# Nanobody Variants against Glutaredoxin

The target is glutaredoxin from Lactobacillales.

Target sequence: MNEKTLYFSSLCPDTVPFKAAMERLGVTAREVDITASMRNLKEFLRLRDNEAVFTPRKEQGMVGVPCLVYGGDYIFEVSDLEERFAN

Starting nanobody, numbered sequentially along the chain: QVQLVESGGGLVQAGGSLRLSCAASGITFSDYLMAWYRQDPGKQRALVARIGKSGKTIYDDSVKGRFTISRDNAKNTVHLQMNSLKPEDTAVYYCNADTPDDIFEYWGQGTQVTVSS

Predicted complex (target, then binder):
Amino acid sequence: MNEKTLYFSSLCPDTVPFKAAMERLGVTAREVDITASMRNLKEFLRLRDNEAVFTPRKEQGMVGVPCLVYGGDYIFEVSDLEERFAN
Amino acid sequence: QVQLVESGGGLVQAGGSLRLSCAASGITFSDYLMAWYRQDPGKQRALVARIGKSGKTIYDDSVKGRFTISRDNAKNTVHLQMNSLKPEDTAVYYCNADTPDDIFEYWGQGTQVTVSS
């Protein structure tokens, strides 16, 4: 079994619409604010530095949050949340 | 304790059929989206088919018209009917259970499907 984890920052403007979509869809996850502690940031960086899915965002100078992670899936966009969970 | 147990895999000649079954326990089955994923060596698991709580189905384009996912909520089972099998369908197939409000999703141990030419 895999735990759903949302990596986000309270300082990132994309957090609000992403969390609103999760609430609308009833999606529950462990929440990790990467700007709340060094431990949280390091947890996220282990993913960001080792998963190829982050490469486009790194090349554009983006942090890569919000990001919902579970089961090997990485969801960055509200439209992808809706596609995954609206059924 | 949640368990998903796959069965029905095996060796089959191209053009043949297999029916995979997944028995679920430890969840309220009717609340879960059920799916079959496949995994090739060294790759991430890829969705093959998903069936929602209402019975709505989604298929990967490569299997449309050949595979059919179904669920039996009375027996807590999900099935994948695999027809017109091709060698490229060879993979380990995994049963998956997910619902938005559970912090976890669940996986079976996988069943090997091997299609010989």

The structures and binding effects described here, though plausible, are all computed; none has been measured.

## 1. Arginine in place of Lys53 and Lys56

The first variant carries two mutations in CDR2 of the nanobody: arginine in place of Lys53 and arginine in place of Lys56. The predicted effect on binding is negative, so the starting design remains the current lead. In that design Lys53 has no lasting contact with the target, and Lys56 only grazes the target's Asn87, close to the end of its chain. With both arginines present, the model no longer settles on a reliable placement of the nanobody. Arginine keeps the positive charge of lysine but has a bulkier, flatter head group. The contacts do not explain why that exchange should cost anything here.

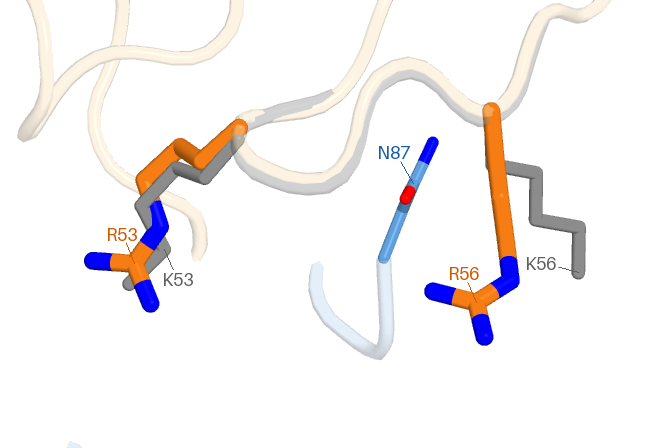
Close-up of arginine in place of Lys56 and Lys53, laid onto the earlier design's pose, with the old side chains gray, the new ones orange and the target's Asn87 blue. These views use one predicted model apiece and draw its polar contacts as dashes; a bond that most other predictions lack is treated as absent in the text.

## 2. Arginine in place of Lys56

This variant makes only one of those mutations, arginine in place of Lys56 in CDR2. Predicted affinity decreases relative to the current lead, which stays as it was. Lys56 sits at the rim of the interface, where its one contact is a slight touch on the target's Asn87. The arginine variant again lacks a dependable modelled pose, so no new contact can be read from it. Since the charge is unchanged and little was at stake at this position, the reason for the loss remains open.

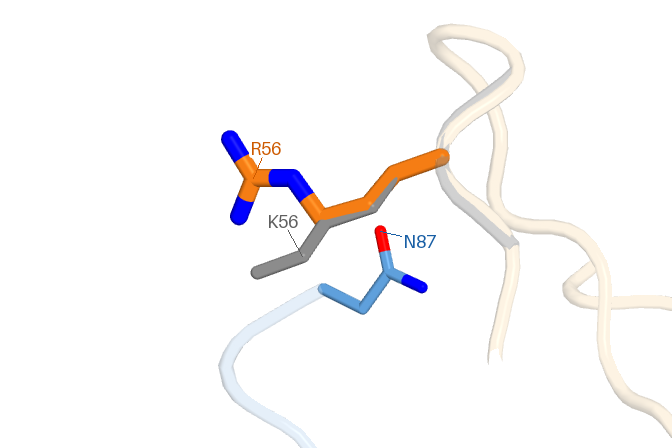
Close-up of arginine in place of Lys56, laid onto the earlier design's pose, with the target's Asn87.

## 3. Arginine in place of Lys53

Here the other CDR2 mutation stands alone: arginine in place of Lys53. It is predicted to destabilize the complex, and the current lead is kept. Lys53 makes no steady contact with the target, so no existing interaction is obviously given up. The model does not place the arginine variant with confidence either. As with Lys56, the contacts leave the result unexplained; what can be said is that each exchange is unfavorable by itself in this version of the nanobody.

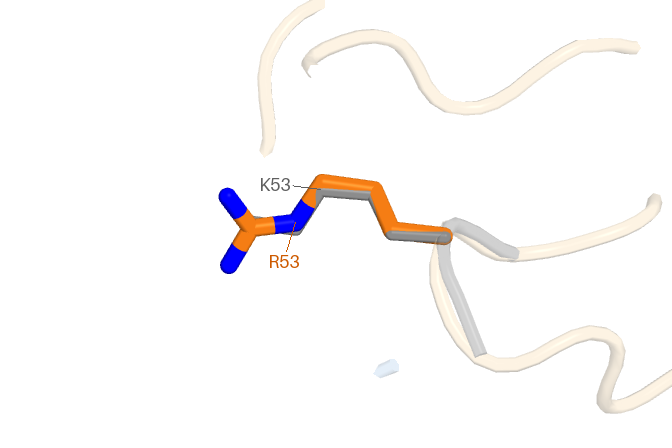
Close-up of arginine in place of Lys53, laid onto the earlier design's pose, with no target residue near enough to be drawn.

## 4. Proline in place of Ile103

Attention moves to CDR3, with proline in place of Ile103. The mutation is predicted to be damaging, and the current lead does not change. Ile103 lies against the target's Glu3, Ala29 and Arg30, and its backbone pairs with the backbone of the target's Lys4 through a hydrogen bond. In the proline variant no trustworthy pose emerges, so the fate of these contacts is unknown. Proline is a rigid residue that restricts the loop carrying it, so its fit probably depends on the residues around it.

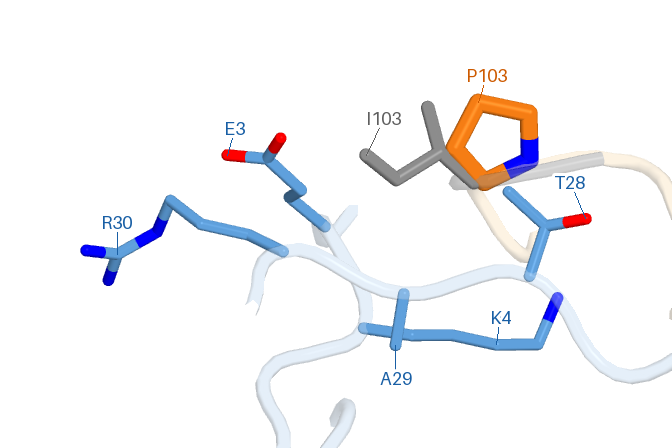
Close-up of proline in place of Ile103, with the target's Glu3, Lys4, Thr28, Ala29 and Arg30.

## 5. Tryptophan in place of Pro100, tyrosine in place of Phe104

Two CDR3 mutations are made together: tryptophan in place of Pro100 and tyrosine in place of Phe104. The combined predicted effect is negative, leaving the current lead in place. Pro100 rests against the target's Val27 and Phe85 and shares a backbone-to-backbone hydrogen bond with the target's Thr28. Phe104 covers the target's Met1 and Glu3. The model finds no convincing arrangement for the double variant. Tryptophan is much larger than proline and may not fit the space beside Val27 and Phe85, but the pair does not show which mutation does the harm.

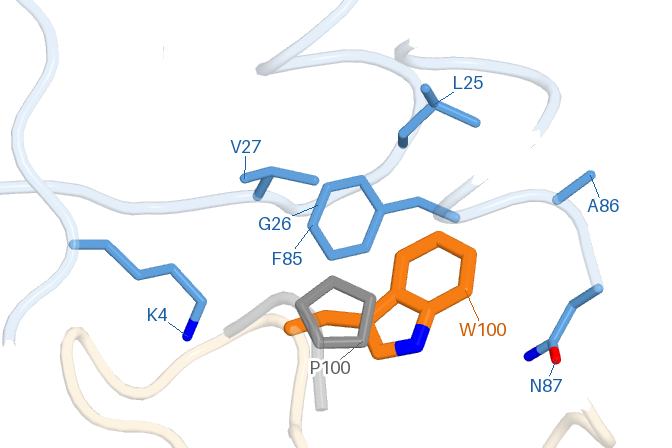
Close-up of tryptophan in place of Pro100, with the target's Lys4, Leu25, Gly26, Val27, Phe85, Ala86 and Asn87.

## 6. Aspartate in place of Glu105

This variant has aspartate in place of Glu105 in CDR3, which shortens the side chain while keeping its negative charge. Predicted affinity decreases, and the current lead is retained. Glu105 is a busy residue: its side chain forms a salt bridge with the target's Arg84 and a hydrogen bond to the backbone of Gly71, it lies against Tyr70, and its backbone pairs with that of Asn2. The variant gives no clear pose. A likely reason for the loss is reach, since the shorter acid may not extend to Arg84 as glutamate does.

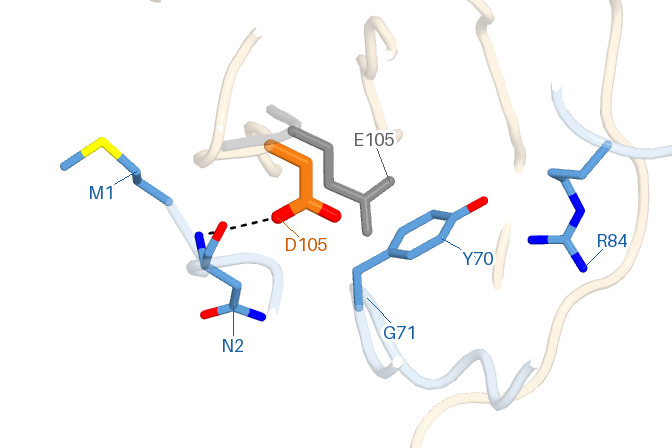
Close-up of aspartate in place of Glu105, with the target's Met1, Asn2, Tyr70, Gly71 and Arg84.

## 7. Asparagine in place of Phe104

Asparagine in place of Phe104 exchanges an aromatic ring in CDR3 for a small polar amide. The variant is predicted to bind less well than the current lead, which is carried on unchanged. Phe104 lies over Met1 and Glu3 at the start of the target chain. With asparagine there, the modelled complex loses its definition. The probable cause is the loss of a large hydrophobic surface beside Met1, which a polar side chain cannot replace.

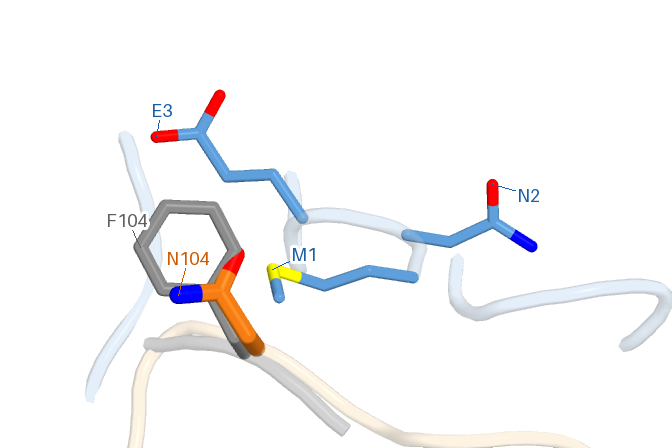
Close-up of asparagine in place of Phe104, with the target's Met1, Asn2 and Glu3.

## 8. Arginine in place of Lys56, alanine in place of Asp101

One mutation falls in CDR2, arginine in place of Lys56, and one in CDR3, alanine in place of Asp101. Together they are predicted to stabilize the complex, and this variant becomes the current lead. Arg56 still only brushes the target's Asn87. Ala101 keeps the backbone pairing with Gly26 that Asp101 had, and its backbone gains a hydrogen bond to Thr28. Elsewhere, the nanobody's Arg50 forms a salt bridge with the target's Asp73, while Glu105 loses its own with Arg84. Arginine at position 56 is unfavorable alone in the starting design, so the gain seems to depend on alanine. The aspartate side chain had no listed contact to lose, though alanine is not tested by itself.

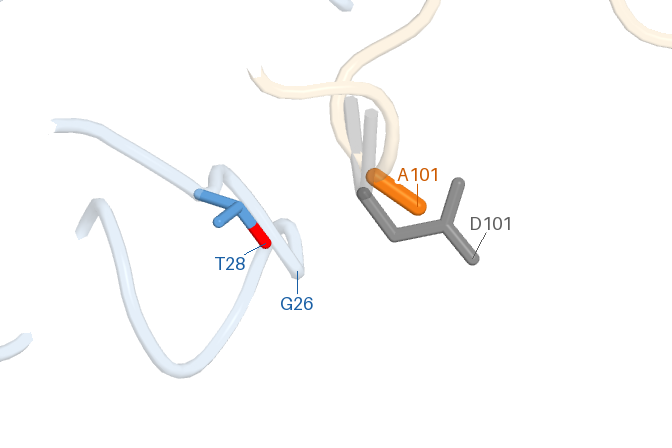
Close-up of alanine in place of Asp101, with the target's Gly26 and Thr28.

## 9. Isoleucine in place of Leu33

In CDR1, isoleucine replaces Leu33, a change of shape with almost no change in size or polarity. The predicted effect is negative, and the current lead stands. Leu33 nestles against the target's Phe85, whereas Ile33 merely skims the neighboring Arg84. The side chain of Ser54 in CDR2 also loses its hydrogen bond to the backbone of Asn87. The inference is that branching matters here: isoleucine is just as hydrophobic, yet its different shape seems to meet Phe85 less well.

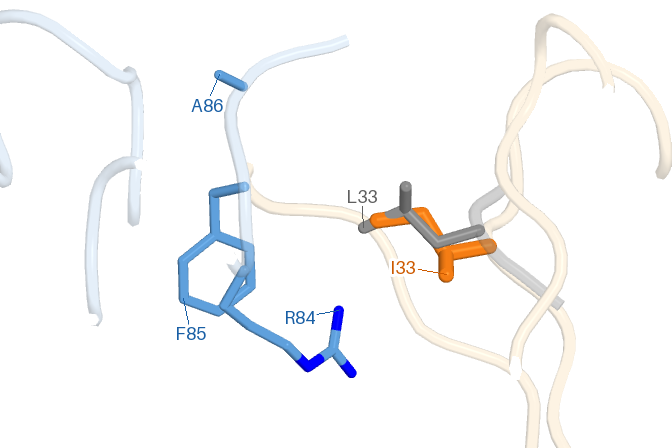
Close-up of isoleucine in place of Leu33, with the target's Arg84, Phe85 and Ala86.

## 10. Proline in place of Ile103, aspartate in place of Glu105

Two CDR3 mutations already seen singly are now combined on the current lead: proline in place of Ile103 and aspartate in place of Glu105. Predicted affinity increases by a large margin, and the variant becomes the current lead. Pro103 keeps the backbone bond with Lys4 and the contact with Thr28, but leaves Glu3, Ala29 and Arg30. Asp105 keeps its backbone pairing with Asn2 and its contact with Tyr70, and its side chain now bonds to the backbone of Asn2 instead of Gly71. Nearby, Asp98 gains a hydrogen bond to Tyr70. Glu105 had already lost its salt bridge with Arg84 in this lead, so shortening it probably costs less than before. Whether the gain comes from the pairing or from the altered background is not resolved.

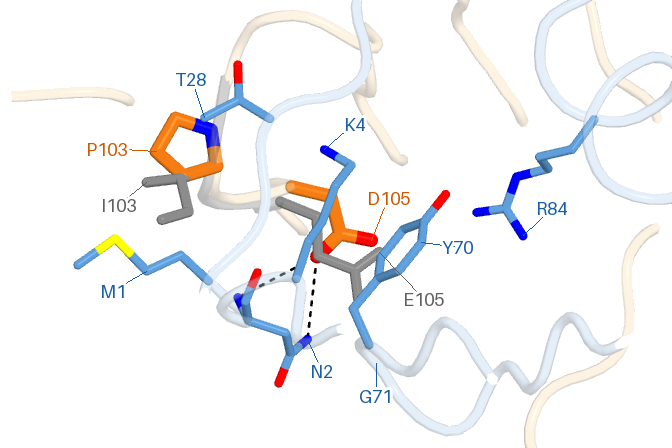
Close-up of proline in place of Ile103 and aspartate in place of Glu105, with the target's Met1, Asn2, Lys4, Thr28, Tyr70, Gly71 and Arg84.

## 11. Glycine in place of Ser54

Glycine in place of Ser54 removes a small polar side chain from CDR2. The mutation is predicted to be tolerated, with affinity essentially level, and the current lead is not replaced. Ser54 meets the target's Asn87 in two ways: its backbone pairs with the backbone there, and its side chain adds a hydrogen bond to the same backbone. Glycine keeps only the first. The side chain's bond therefore appears to contribute little, probably because the backbone pairing already holds this spot.

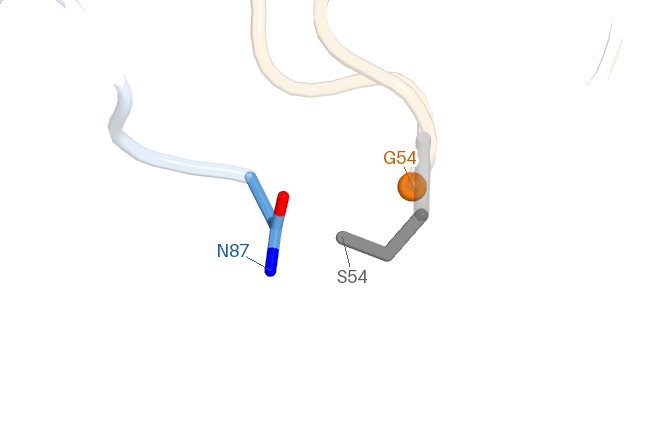
Close-up of glycine in place of Ser54, with the target's Asn87.

## 12. Arginine in place of Lys53

Arginine in place of Lys53 is tried again, this time on a lead that already carries Arg56, Ala101, Pro103 and Asp105. It is predicted to be advantageous, and the variant becomes the current lead. Lys53 only grazes the target's Asn87, but the side chain of Arg53 forms hydrogen bonds to the backbone of Phe85 and to Asn87. Arg56 gives up its contact with Asn87 in exchange. Arginine can form several hydrogen bonds at once, which likely accounts for the benefit. The same mutation is unfavorable in the starting design, so its value depends on its surroundings.

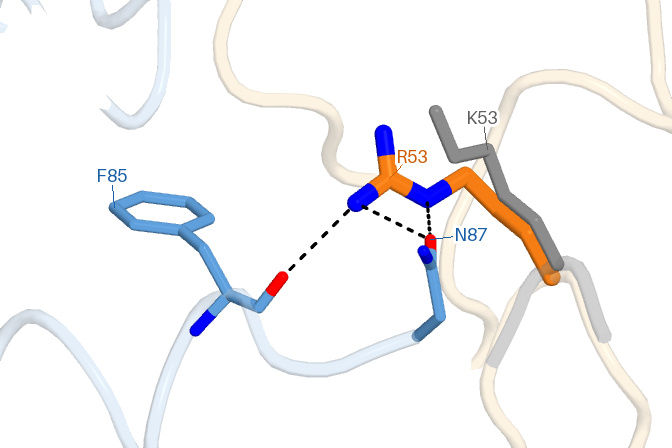
Close-up of arginine in place of Lys53, with the target's Phe85 and Asn87.

## 13. Valine in place of Leu33, tyrosine in place of Pro103

This variant joins valine in place of Leu33 in CDR1 with tyrosine in place of Pro103 in CDR3. The pair is predicted to be severely damaging, and the current lead is kept. Leu33 supplies hydrophobic contact with the target's Phe85; Pro103 touches Thr28 and pairs with the backbone of Lys4. No reliable pose survives the double change. Valine is smaller than leucine and tyrosine far bulkier than proline, so a poorer fit at either site is plausible, but their shares cannot be separated.

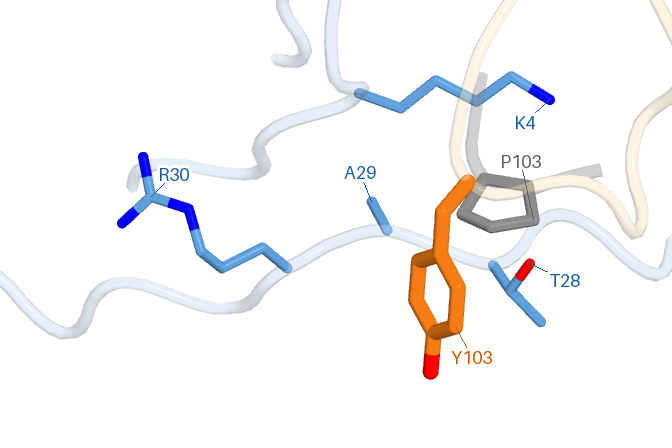
Close-up of tyrosine in place of Pro103, with the target's Lys4, Thr28, Ala29 and Arg30.

## 14. Leucine in place of Phe104, asparagine in place of Tyr106

Both mutations remove an aromatic ring from CDR3: leucine in place of Phe104 and asparagine in place of Tyr106. Predicted affinity decreases sharply, so the current lead holds. Leu104 still covers Met1 and Glu3 but no longer reaches Asn2, and Asn106 loses the contact that Tyr106 makes with Met1. The backbone bond from Ala101 to Thr28 disappears, as does Pro103's contact with Thr28. Asp105 gains a side-chain bond to the backbone of Gly71, evidently without compensating. Less aromatic cover around Met1 is the likely weakness, though the two mutations are not tested apart.

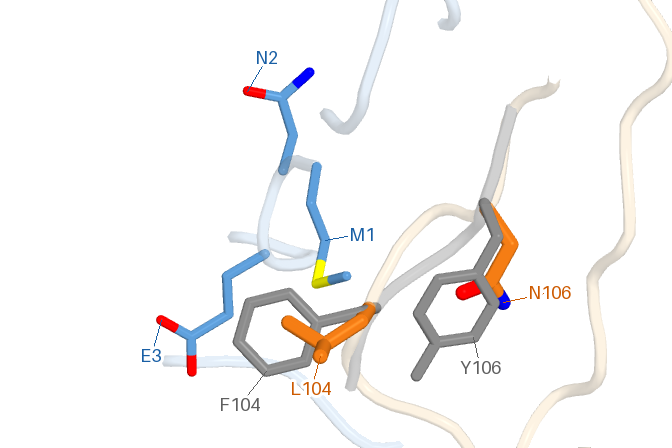
Close-up of leucine in place of Phe104 and asparagine in place of Tyr106, with the target's Met1, Asn2 and Glu3.

## 15. Threonine in place of Pro100

A single CDR3 mutation puts threonine in place of Pro100. It is predicted to destabilize the complex strongly, and the current lead remains. Pro100 sits against the target's Val27 and Phe85 while its backbone pairs with Thr28. For the threonine variant, the model offers no pose worth reading in detail. Threonine is more polar and more flexible in its backbone, so it probably suits this hydrophobic contact less well than the rigid proline ring.

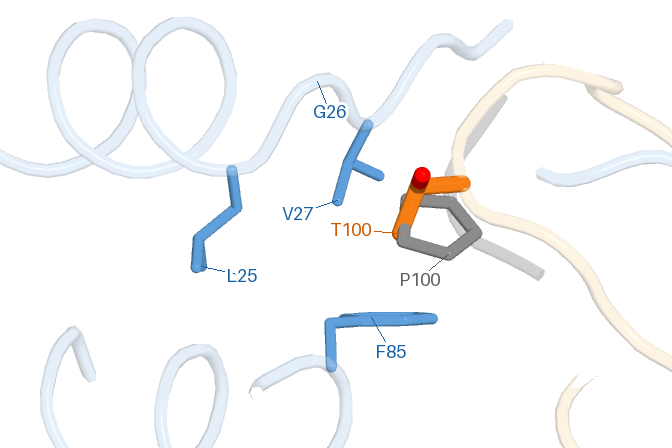
Close-up of threonine in place of Pro100, with the target's Leu25, Gly26, Val27 and Phe85.

## 16. Lysine in place of Leu33, aspartate in place of Phe104

Lysine in place of Leu33 and aspartate in place of Phe104 introduce a positive charge in CDR1 and a negative one in CDR3. The predicted effect is strongly negative, and the current lead is unchanged. Leu33 lies on the target's Phe85, and Phe104 covers Met1, Asn2 and Glu3. The altered nanobody has no well-defined place on the target in the model. Both mutations put charge where the lead uses hydrophobic side chains, which is a reasonable explanation, although the result cannot be divided between them.

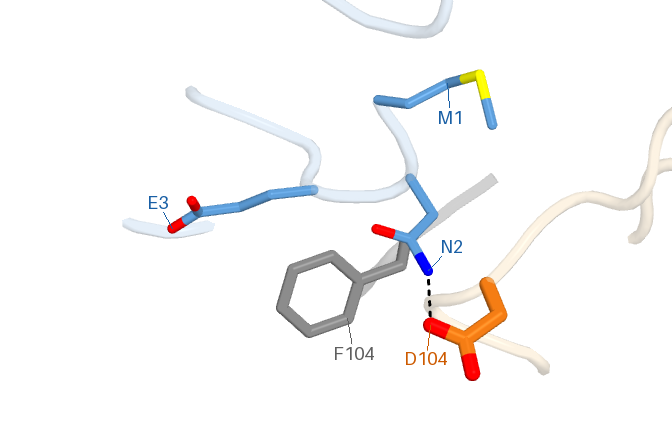
Close-up of aspartate in place of Phe104, with the target's Met1, Asn2 and Glu3.

## 17. Asparagine in place of Gly52, leucine in place of Asp105

The mutations here are asparagine in place of Gly52 in CDR2 and leucine in place of Asp105 in CDR3. Together they are predicted to lower affinity, and the current lead is retained. Gly52 only skims Asn87; Asn52 instead lightly meets Glu83, Arg84 and Ala86. Leu105 keeps the backbone pairing with Asn2 and the contact with Tyr70, and adds one with Lys4. However, the nearby Asp98 loses both its hydrogen bond to Tyr70 and its contact with that ring. That loss may outweigh the added hydrophobic contact, but the pair leaves the cause uncertain.

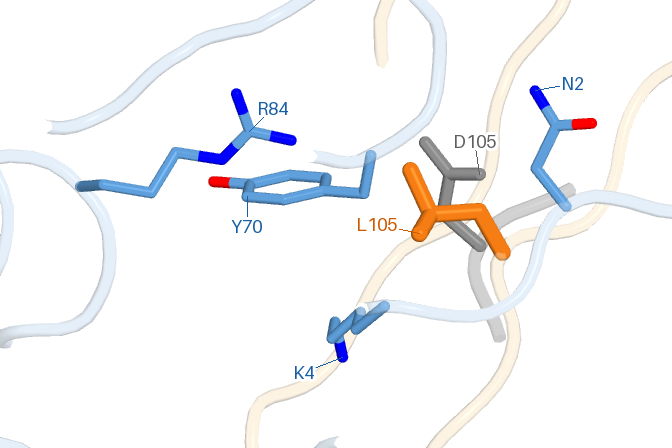
Close-up of leucine in place of Asp105, with the target's Asn2, Lys4, Tyr70 and Arg84.

## The best design

The overall best is the lead established by arginine in place of Lys53. It also carries Arg56, Ala101, Pro103 and Asp105, and its predicted affinity is far above that of the starting design.

Best nanobody sequence: QVQLVESGGGLVQAGGSLRLSCAASGITFSDYLMAWYRQDPGKQRALVARIGRSGRTIYDDSVKGRFTISRDNAKNTVHLQMNSLKPEDTAVYYCNADTPADPFDYWGQGTQVTVSS

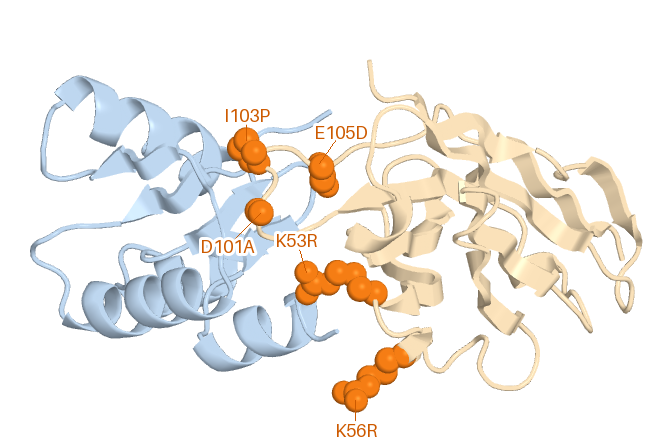
The whole final complex, with the target pale blue, the binder pale orange and the side chains that differ from the start shown as orange spheres.

## What this target wants from a binder

The predictions favor a CDR3 that lies along the start of the target chain and the Gly26–Thr28 loop, held by backbone hydrogen bonds to Asn2, Lys4, Gly26 and Thr28. At position 100 they favor proline against Val27 and Phe85; threonine does badly there, as does tryptophan in a paired variant. At 104 they favor phenylalanine over Met1. Asparagine alone is worse, and tyrosine, leucine and aspartate each appear in losing pairs. Tyr106 also covers Met1, and losing it may hurt.

Leu33 suits Phe85. Isoleucine is worse alone, and valine and lysine fare poorly in pairs. Asp98 offers a negative charge to Lys4 and Arg84, an arrangement worth preserving, though it is never mutated here. Position 101 appears to need no acidic side chain.

Other choices depend on context. Proline at 103 and aspartate at 105 are unfavorable singly in the starting design but strongly favorable together in a later one. Arginine at 53 helps only once the other changes are in place, when it bonds with Phe85 and Asn87. Ser54 can become glycine at little predicted cost.

What to avoid, on these predictions, is polar or charged replacement of the hydrophobic residues facing Met1 and Phe85, and bulk at position 100. A mutation that fails in one background may still merit another try after its neighbors change.